# Reshaping a minibinder against ribonuclease H

The target is a ribonuclease H from the Terrabacteria group, a type of enzyme that cuts the RNA in RNA–DNA hybrids. The site combines a helical surface with the edge of a neighbouring strand, and the binder is a 73-residue miniprotein. Every structure and binding effect here is inferred by computation, not observed.

Target sequence: MTITAAADGSALGNPGPAGWAWYVDDSRWAAGGWPRNTNNVGELTAVLELLRATVDEDDDLLILCDSQYAIKACTEWMAGWKRKGWRKADGKPVMNVEIIKELDQALQGRPVKFQWVKGHVGHEMNEAADIRARTAAEAYQARRPAPGGPGWPGKPVTTVADVAAAEPEPPATLF

Starting binder: QSYAERVLSDPAARAEFQRRIAAYERTADGAVYEYRPNGGSPSAIGGSPEASRIRFTPDEADAYAKYDQLRKQ

Modelled complex:
Amino acid sequence: MTITAAADGSALGNPGPAGWAWYVDDSRWAAGGWPRNTNNVGELTAVLELLRATVDEDDDLLILCDSQYAIKACTEWMAGWKRKGWRKADGKPVMNVEIIKELDQALQGRPVKFQWVKGHVGHEMNEAADIRARTAAEAYQARRPAPGGPGWPGKPVTTVADVAAAEPEPPATLF
Amino acid sequence: QSYAERVLSDPAARAEFQRRIAAYERTADGAVYEYRPNGGSPSAIGGSPEASRIRFTPDEADAYAKYDQLRKQ
Repeated sequence: MTITAAADGSALGNPGPAGWAWYVDDSRWAAGGWPRNTNNVGELTAVLELLRATVDEDDDLLILCDSQYAIKACTEWMAGWKRKGWRKADGKPVMNVEIIKELDQALQGRPVKFQWVKGHVGHEMNEAADIRARTAAEAYQARRPAPGGPGWPGKPVTTVADVAAAEPEPPATLF
Repeated sequence: QSYAERVLSDPAARAEFQRRIAAYERTADGAVYEYRPNGGSPSAIGGSPEASRIRFTPDEADAYAKYDQLRKQ
């Protein structure tokens, strides 16, 4: 059997108020956020929280994701980063290294696949995750409680209050 | 100088980056990637086989991630 879930992050400003969400259906989803973080951390956290929520499931996991960064971090770059002591070519630590190490641990021994979907093109599950991540980011911007979702059946909702951005601020304009 | 910095400072590098991203995304549509803990190449299941052959350096991946974030705003 395969659990198919969407994972998405959202940031209002980058960095700025940010959210993450994973979504399977209206009875199985979770979301959270921070007063300040990056979209990339949101994307990675959505994947991590999904892996943790489903840790006791024997099913294969298919993660729909519109972030090539999150997919490549998990499926392509991680092995090289581990070999090089979690450092980039310039000797600096890999960006978001703390959460990437957590992802490495959560992925081990799991039959996990990722499917890239284009964001904002009407993919139903990806849009459902996007809305929930964005709602969480907006709740943090407004300093109101963010809807956390029902979680995974039989699992407590994990809440992590982290107000610090892990990623350096991106260049003001890339394009 | 990082690749992201080069893309910001050089119009030719920026144009090539944009072309590469557009081509990659056409071939990556629907592609499925497996987690590989021991460092094997990603394997695309579904979508174009060409997507599984495209590699980014970490600097290129950083630039792509930043580009993706900006266009989603």

Each mutant is built from, and compared with, the best design so far, called the template. Swaps are always in the binder, and target residues are identified as such.

## Leu8Val

Leu8, in the first helix, rests against Pro171 and Leu174 in the target's tail. After Leu8Val, does the binder bind more or less avidly?

Result: Apparently neither; predicted binding looks about the same, and the template stays. Val8 has no lasting target contact, which suggests that this touch on the tail is dispensable.

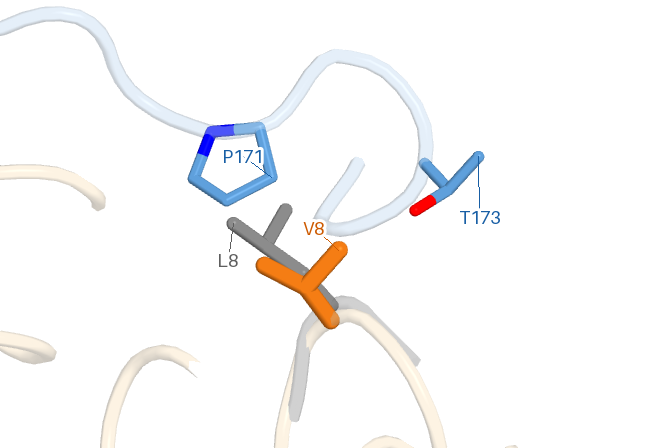
Leu8Val near target Pro171 and Thr173, with the old binder laid onto the new pose, the old side chain gray, the new one orange and target residues blue. Dashes in these pictures mark polar contacts in a single prediction; the discussion ignores those that don't recur across predictions.

## Pro58Glu

Pro58, in the fourth helix, only grazes target Trp81. Suppose Pro58Glu is introduced: what happens to binding?

Result: Predicted binding increases, and this mutant becomes the template. The pose shifts, and Glu58 lies against target Trp77 and Trp81 while forming a salt bridge with target Lys84. Binder Thr57 gains a backbone hydrogen bond to target Trp77, and Ala61 reaches target Trp81. Glutamate probably suits this spot because its methylenes can cover aromatic rings while its charged tip meets the lysine.

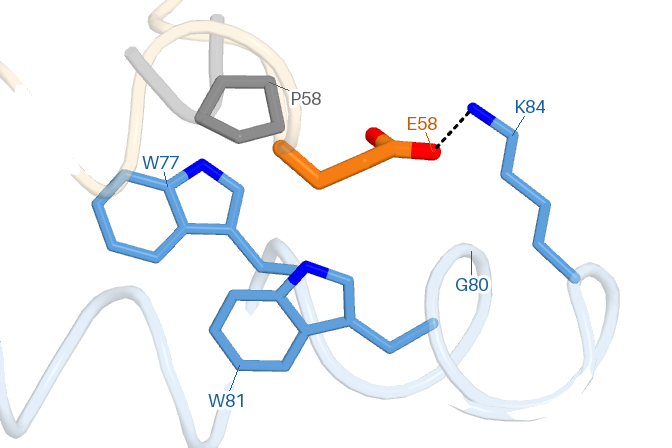
Pro58Glu with target Trp77, Gly80, Trp81 and Lys84.

## Arg55Lys

Arg55, in a loop, brushes target Glu76. What does Arg55Lys do to binding?

Result: It impairs modelled binding and is dropped. Lys55 brushes the same glutamate, but binder Thr57 and Glu58 lose their contacts with target Trp77, and Ala61 leaves target Trp81. Since the charge is unchanged, arginine may help indirectly, by positioning the loop before the fourth helix.

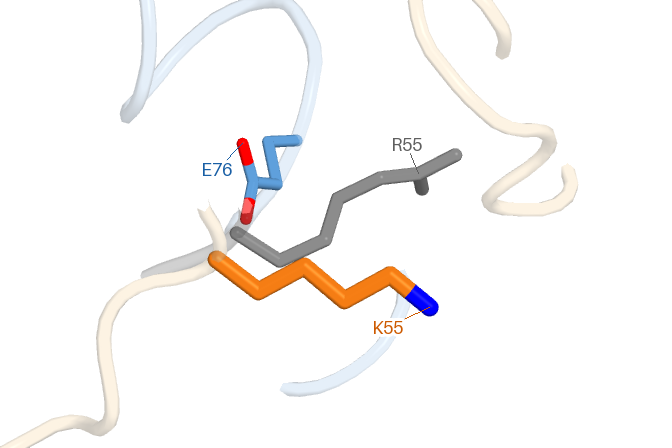
Arg55Lys beside target Glu76.

## Glu34Thr

Glu34, on the binder's first strand, leans on target Lys113. Is Glu34Thr a help, a hindrance, or neither?

Result: Neither, really, in the prediction, so Glu34 stays. Thr34 only skims target Thr75, Val112 and Lys113. The strand pairs with the target through its backbone, which may explain why the acid is replaceable.

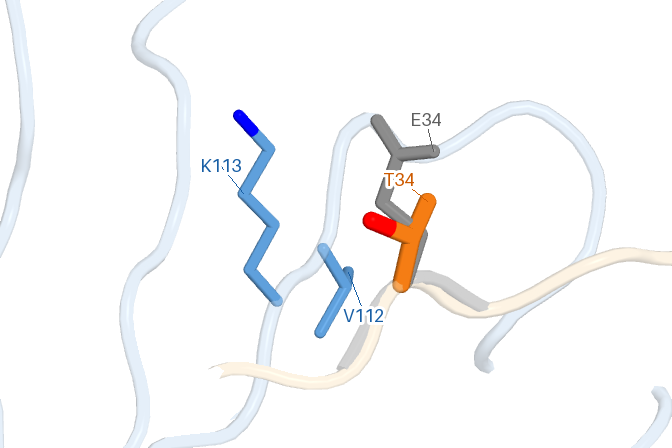
Glu34Thr with target Val112 and Lys113.

## Gln69Glu

Binder Gln69, in the fourth helix, sits against target Asn14 and hydrogen-bonds to its backbone. Which direction does binding move with Gln69Glu?

Result: Nowhere much; predicted binding stays flat and the template is kept. Glu69 still touches target Asn14, but now contacts and hydrogen-bonds to target Asn40. One polar partner seems to substitute for another.

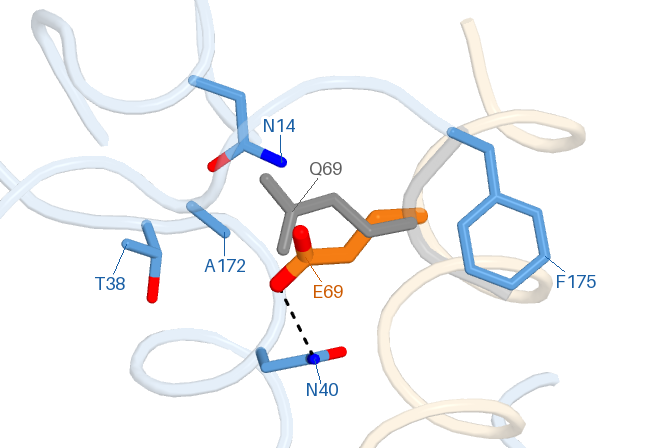
Gln69Glu with target Asn14, Thr38, Asn40, Ala172 and Phe175.

## Glu25Asp, Asp29Asn, Phe56Tyr and Ala61Val

Glu25, in the second helix, touches target Trp116, and loop residue Asp29 touches target Lys118. Phe56, also in a loop, makes a backbone hydrogen bond to target Trp77, while Ala61, in the fourth helix, nestles against target Trp77 and Trp81. With Glu25Asp, Asp29Asn, Phe56Tyr and Ala61Val together, is binding tightened or loosened?

Result: Loosened, by the look of the model, so none is kept. Asp25 and Asn29 both touch target Trp116. Tyr56 meets target Lys72 and Trp77 without the backbone bond, and Val61 keeps only target Trp77. Binder Tyr24 also loses hydrogen bonds to target Gln68 and Lys72. These losses could explain the decline, but no single swap can be blamed.

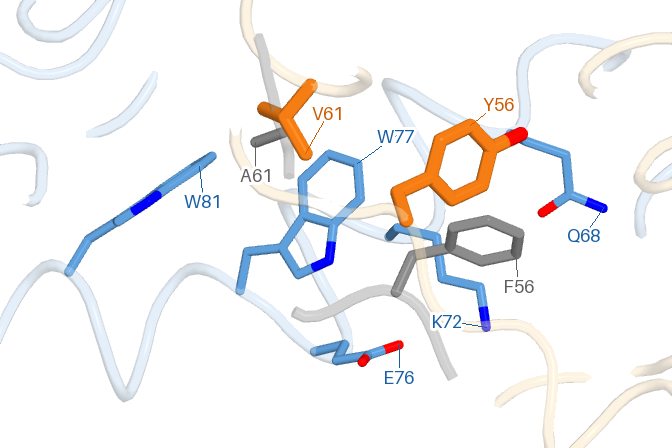
Phe56Tyr and Ala61Val with target Gln68, Lys72, Glu76, Trp77 and Trp81.

## Ala61Thr

The methyl group of Ala61 sits against target Trp77 and Trp81. After Ala61Thr alone, does the binder bind more or less avidly?

Result: Less avidly, the prediction suggests, and Ala61 stays. Thr61 touches both tryptophans, but binder Phe56 and Thr57 lose their backbone hydrogen bonds to target Trp77, despite some new contacts elsewhere. A larger, branched side chain probably keeps the neighbouring loop from seating closely.

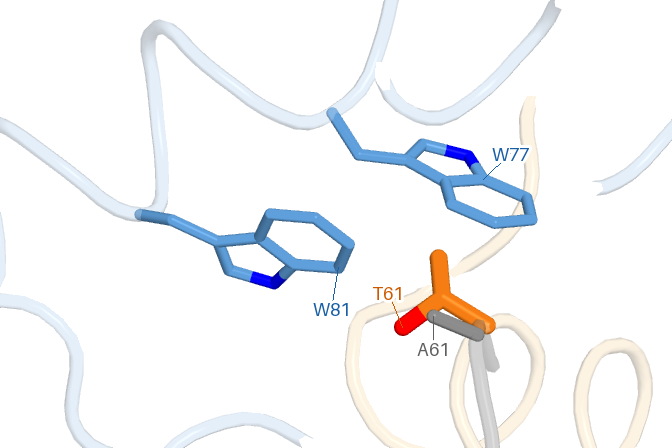
Ala61Thr against target Trp77 and Trp81.

## Tyr64Ile

Tyr64, in the fourth helix, lies across target Gln68, Lys72 and Trp77. If Tyr64Ile is introduced, what happens to binding?

Result: Computed binding stays roughly put, as does the template. Ile64 contacts target Gln68, Tyr69 and Trp77, while binder Asp68 gains hydrogen bonds to target Asn39, Ser67 and Gln68. Nonpolar bulk appears to serve here without an aromatic ring, though the new bonds may mask a loss.

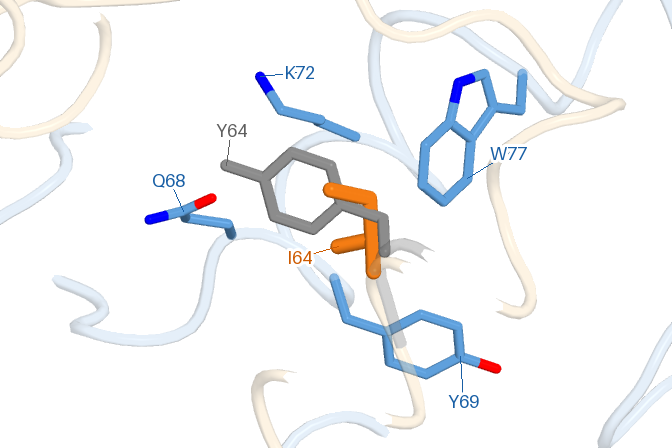
Tyr64Ile with target Gln68, Tyr69, Lys72 and Trp77.

## Asp68Glu

Binder Asp68, in the fourth helix, makes only glancing contact with target Ser67, Gln68 and Tyr69. What does Asp68Glu do to binding?

Result: It enhances predicted binding, giving a new template. Glu68 settles against those residues, hydrogen-bonding to target Ser67 and the backbone of target Gln68 and Tyr69. The extra methylene likely brings the carboxylate within reach of a helix start, where free backbone NH groups welcome negative charge.

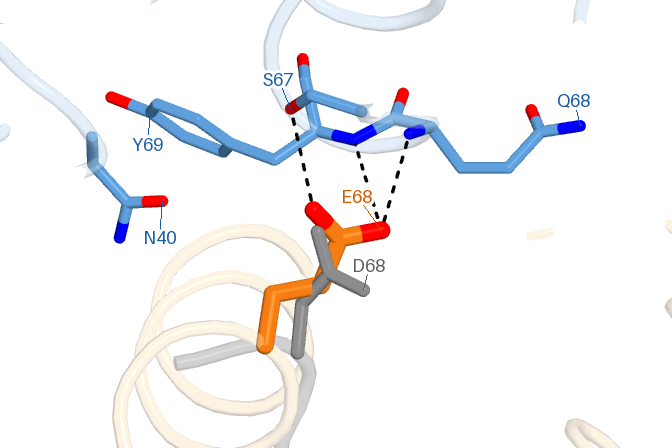
Asp68Glu with target Asn40, Ser67, Gln68 and Tyr69.

## Ala4Leu

Ala4, in the first helix, has no persistent contact with the target. What is your verdict on Ala4Leu: help, hindrance, or neither?

Result: A help, as modelled, and Leu4 joins the template. It makes no lasting contact either, and binder Glu34 loses a salt bridge with target Lys113. The contacts do not explain the gain; better packing within the binder is one possibility.

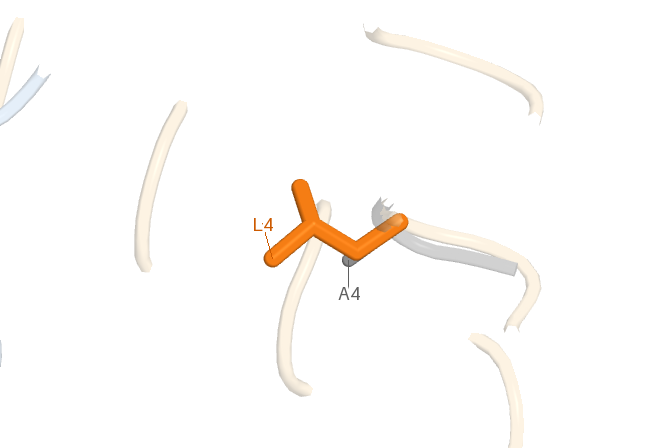
Ala4Leu, with no target residue close enough to be drawn.

## Gln18Glu, Thr27Val, Ile45Val and Lys66Tyr

Gln18, in the second helix, grazes Phe175 in the target's tail, and Lys66, in the fourth, rests on it. Thr27, in the second helix, and loop residue Ile45 have no regular target partners. Which direction does binding move with Gln18Glu, Thr27Val, Ile45Val and Lys66Tyr?

Result: Upward, in the prediction, and all four enter the template. None of the new residues holds a steady target contact. Elsewhere, binder Asp59 gains a salt bridge with target Lys84 and Tyr33 meets target Phe114, while some other contacts lapse. The benefit looks indirect and cannot be assigned to one swap.

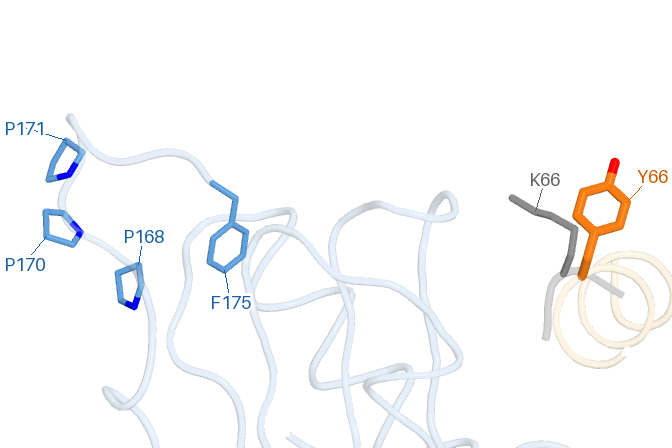
Lys66Tyr with target Pro168, Pro170, Pro171 and Phe175.

## Arg26Ala

Arg26, in the second helix, does not consistently touch the target. With Arg26Ala, is binding tightened or loosened?

Result: Seemingly neither, by computation, so the template stands. Ala26 merely brushes target Lys118, consistent with a position that contributes little.

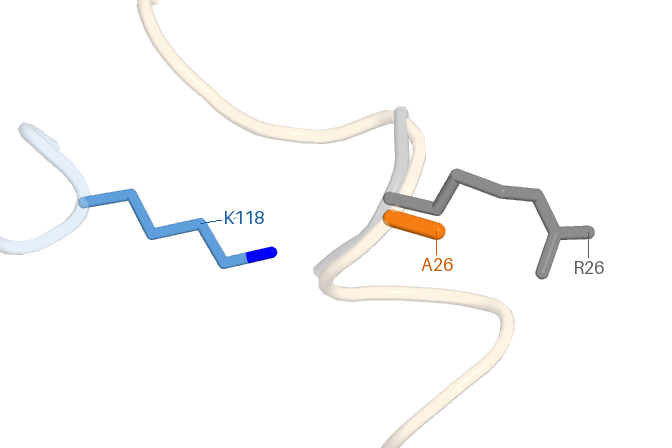
Arg26Ala near target Lys118.

## Ala31Trp, Tyr33Trp, Tyr35Trp and Ala61Val

Along and just beyond the first strand, Ala31, Tyr33 and Tyr35 pair backbone to backbone with target Trp116, Phe114 and Val112. Tyr33 also hydrogen-bonds to target Gln68 and covers target Ile71 and Thr75; Tyr35 lies on target Leu107. Ala61 faces target Trp77 and Trp81. After Ala31Trp, Tyr33Trp, Tyr35Trp and Ala61Val, does the binder bind more or less avidly?

Result: Far less avidly, the model says, and the mutant is discarded. The backbone pairing at these positions survives, and Trp35 spreads onto target Cys74, Thr75 and Gln108. However, Trp33 lacks the bond to target Gln68, Val61 trades target Trp81 for Tyr69, and binder Asp29 and Gly30 lose bonds to target Lys118 and Gln115. Added bulk may distort the fit, though the swaps cannot be separated.

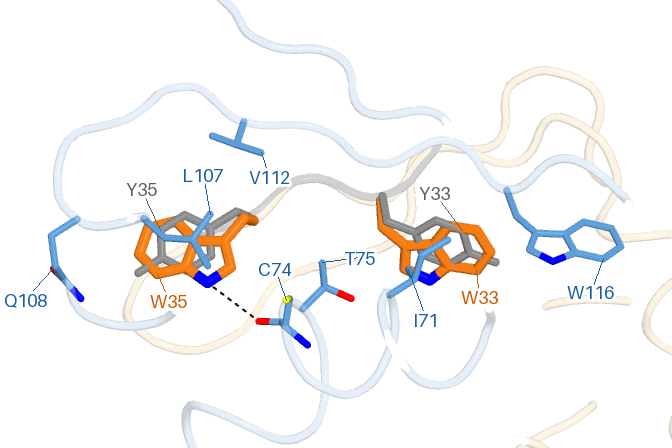
Tyr35Trp and Tyr33Trp with target Ile71, Cys74, Thr75, Leu107, Gln108, Val112 and Trp116.

## Glu34Asp, Tyr35Phe, Glu58Ser and Ala61Val

Glu34 touches target Lys113, and Tyr35 touches target Leu107 and Val112. Glu58 and Ala61 both meet target Trp77 and Trp81, with Glu58 also bridging to target Lys84. What happens to binding with Glu34Asp, Tyr35Phe, Glu58Ser and Ala61Val?

Result: Predicted binding decreases sharply, and the template is retained. Asp34 keeps its contact, and Phe35 keeps its backbone pairing and target Leu107. Ser58 touches both tryptophans but cannot form the salt bridge, and binder Asp59 loses its own bridge to target Lys84. Val61 again leaves target Trp81. Disruption of this patch is a plausible cause, although no swap is isolated.

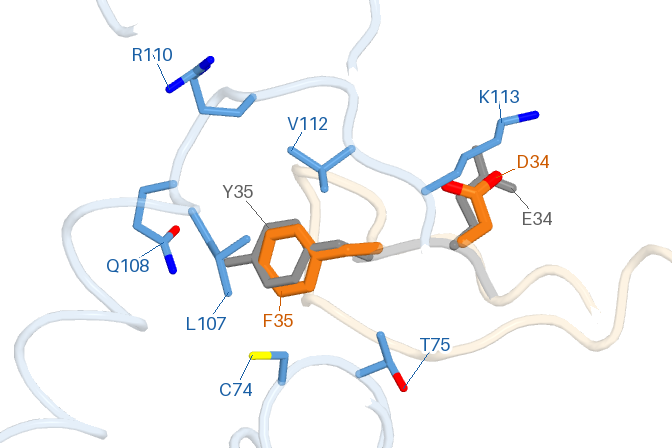
Tyr35Phe and Glu34Asp with target Cys74, Thr75, Leu107, Gln108, Arg110, Val112 and Lys113.

## Asp62Lys

Asp62, in the fourth helix, forms a salt bridge with target Lys88. What does Asp62Lys do to binding?

Result: It greatly impairs modelled binding and is not kept. Lys62 puts a positive charge near target Lys88, probably turning attraction into repulsion. Binder Tyr24 also lets go of target Lys72, suggesting a wider disturbance.

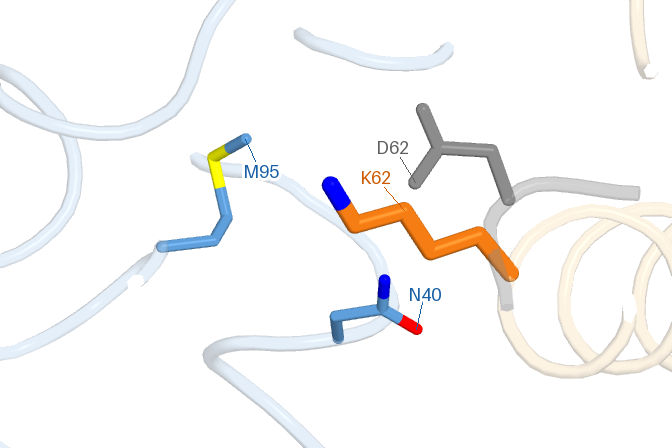
Asp62Lys with target Asn40 and Met95, the old binder laid onto the new pose.

## What this target wants

The best design carries Ala4Leu, Gln18Glu, Thr27Val, Ile45Val, Pro58Glu, Lys66Tyr and Asp68Glu. It is predicted to bind far better than the start, with a confidently modelled interface.

Final binder: QSYLERVLSDPAARAEFERRIAAYERVADGAVYEYRPNGGSPSAVGGSPEASRIRFTEDEADAYAYYEQLRKQ

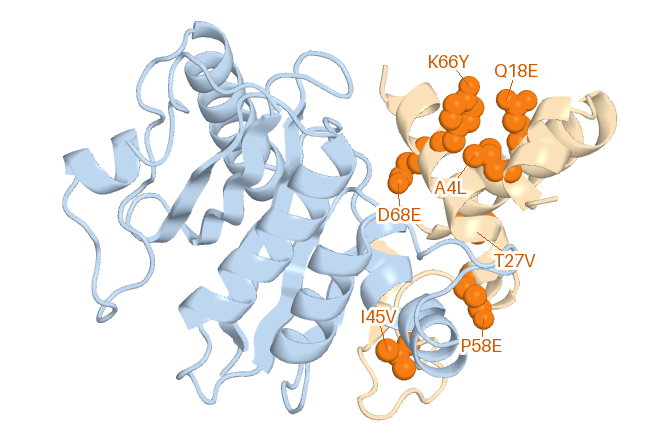
The final complex, with the target pale blue, the binder pale orange and side chains that differ from the start as orange spheres.

The predictions favor a binder whose residues 30 to 35 pair with the target's strand, with Tyr33 and Tyr35 covering nearby nonpolar surface. Along the fourth helix they favor acids: Glu58 and Asp59 facing target Lys84, Asp62 facing target Lys88, and the longer Glu68 reaching the backbone of target Gln68 and Tyr69. A small Ala61 suits target Trp77 and Trp81, and arginine is preferred to lysine at binder position 55.

Binder position 64 accepts tyrosine or isoleucine, and positions 8, 26, 34 and 69 tolerate the single swaps tried. Contact with the target's tail appears unnecessary. The predictions argue against positive charge at binder position 62, branched residues at 61 and, less certainly, loading the pairing strand with tryptophans.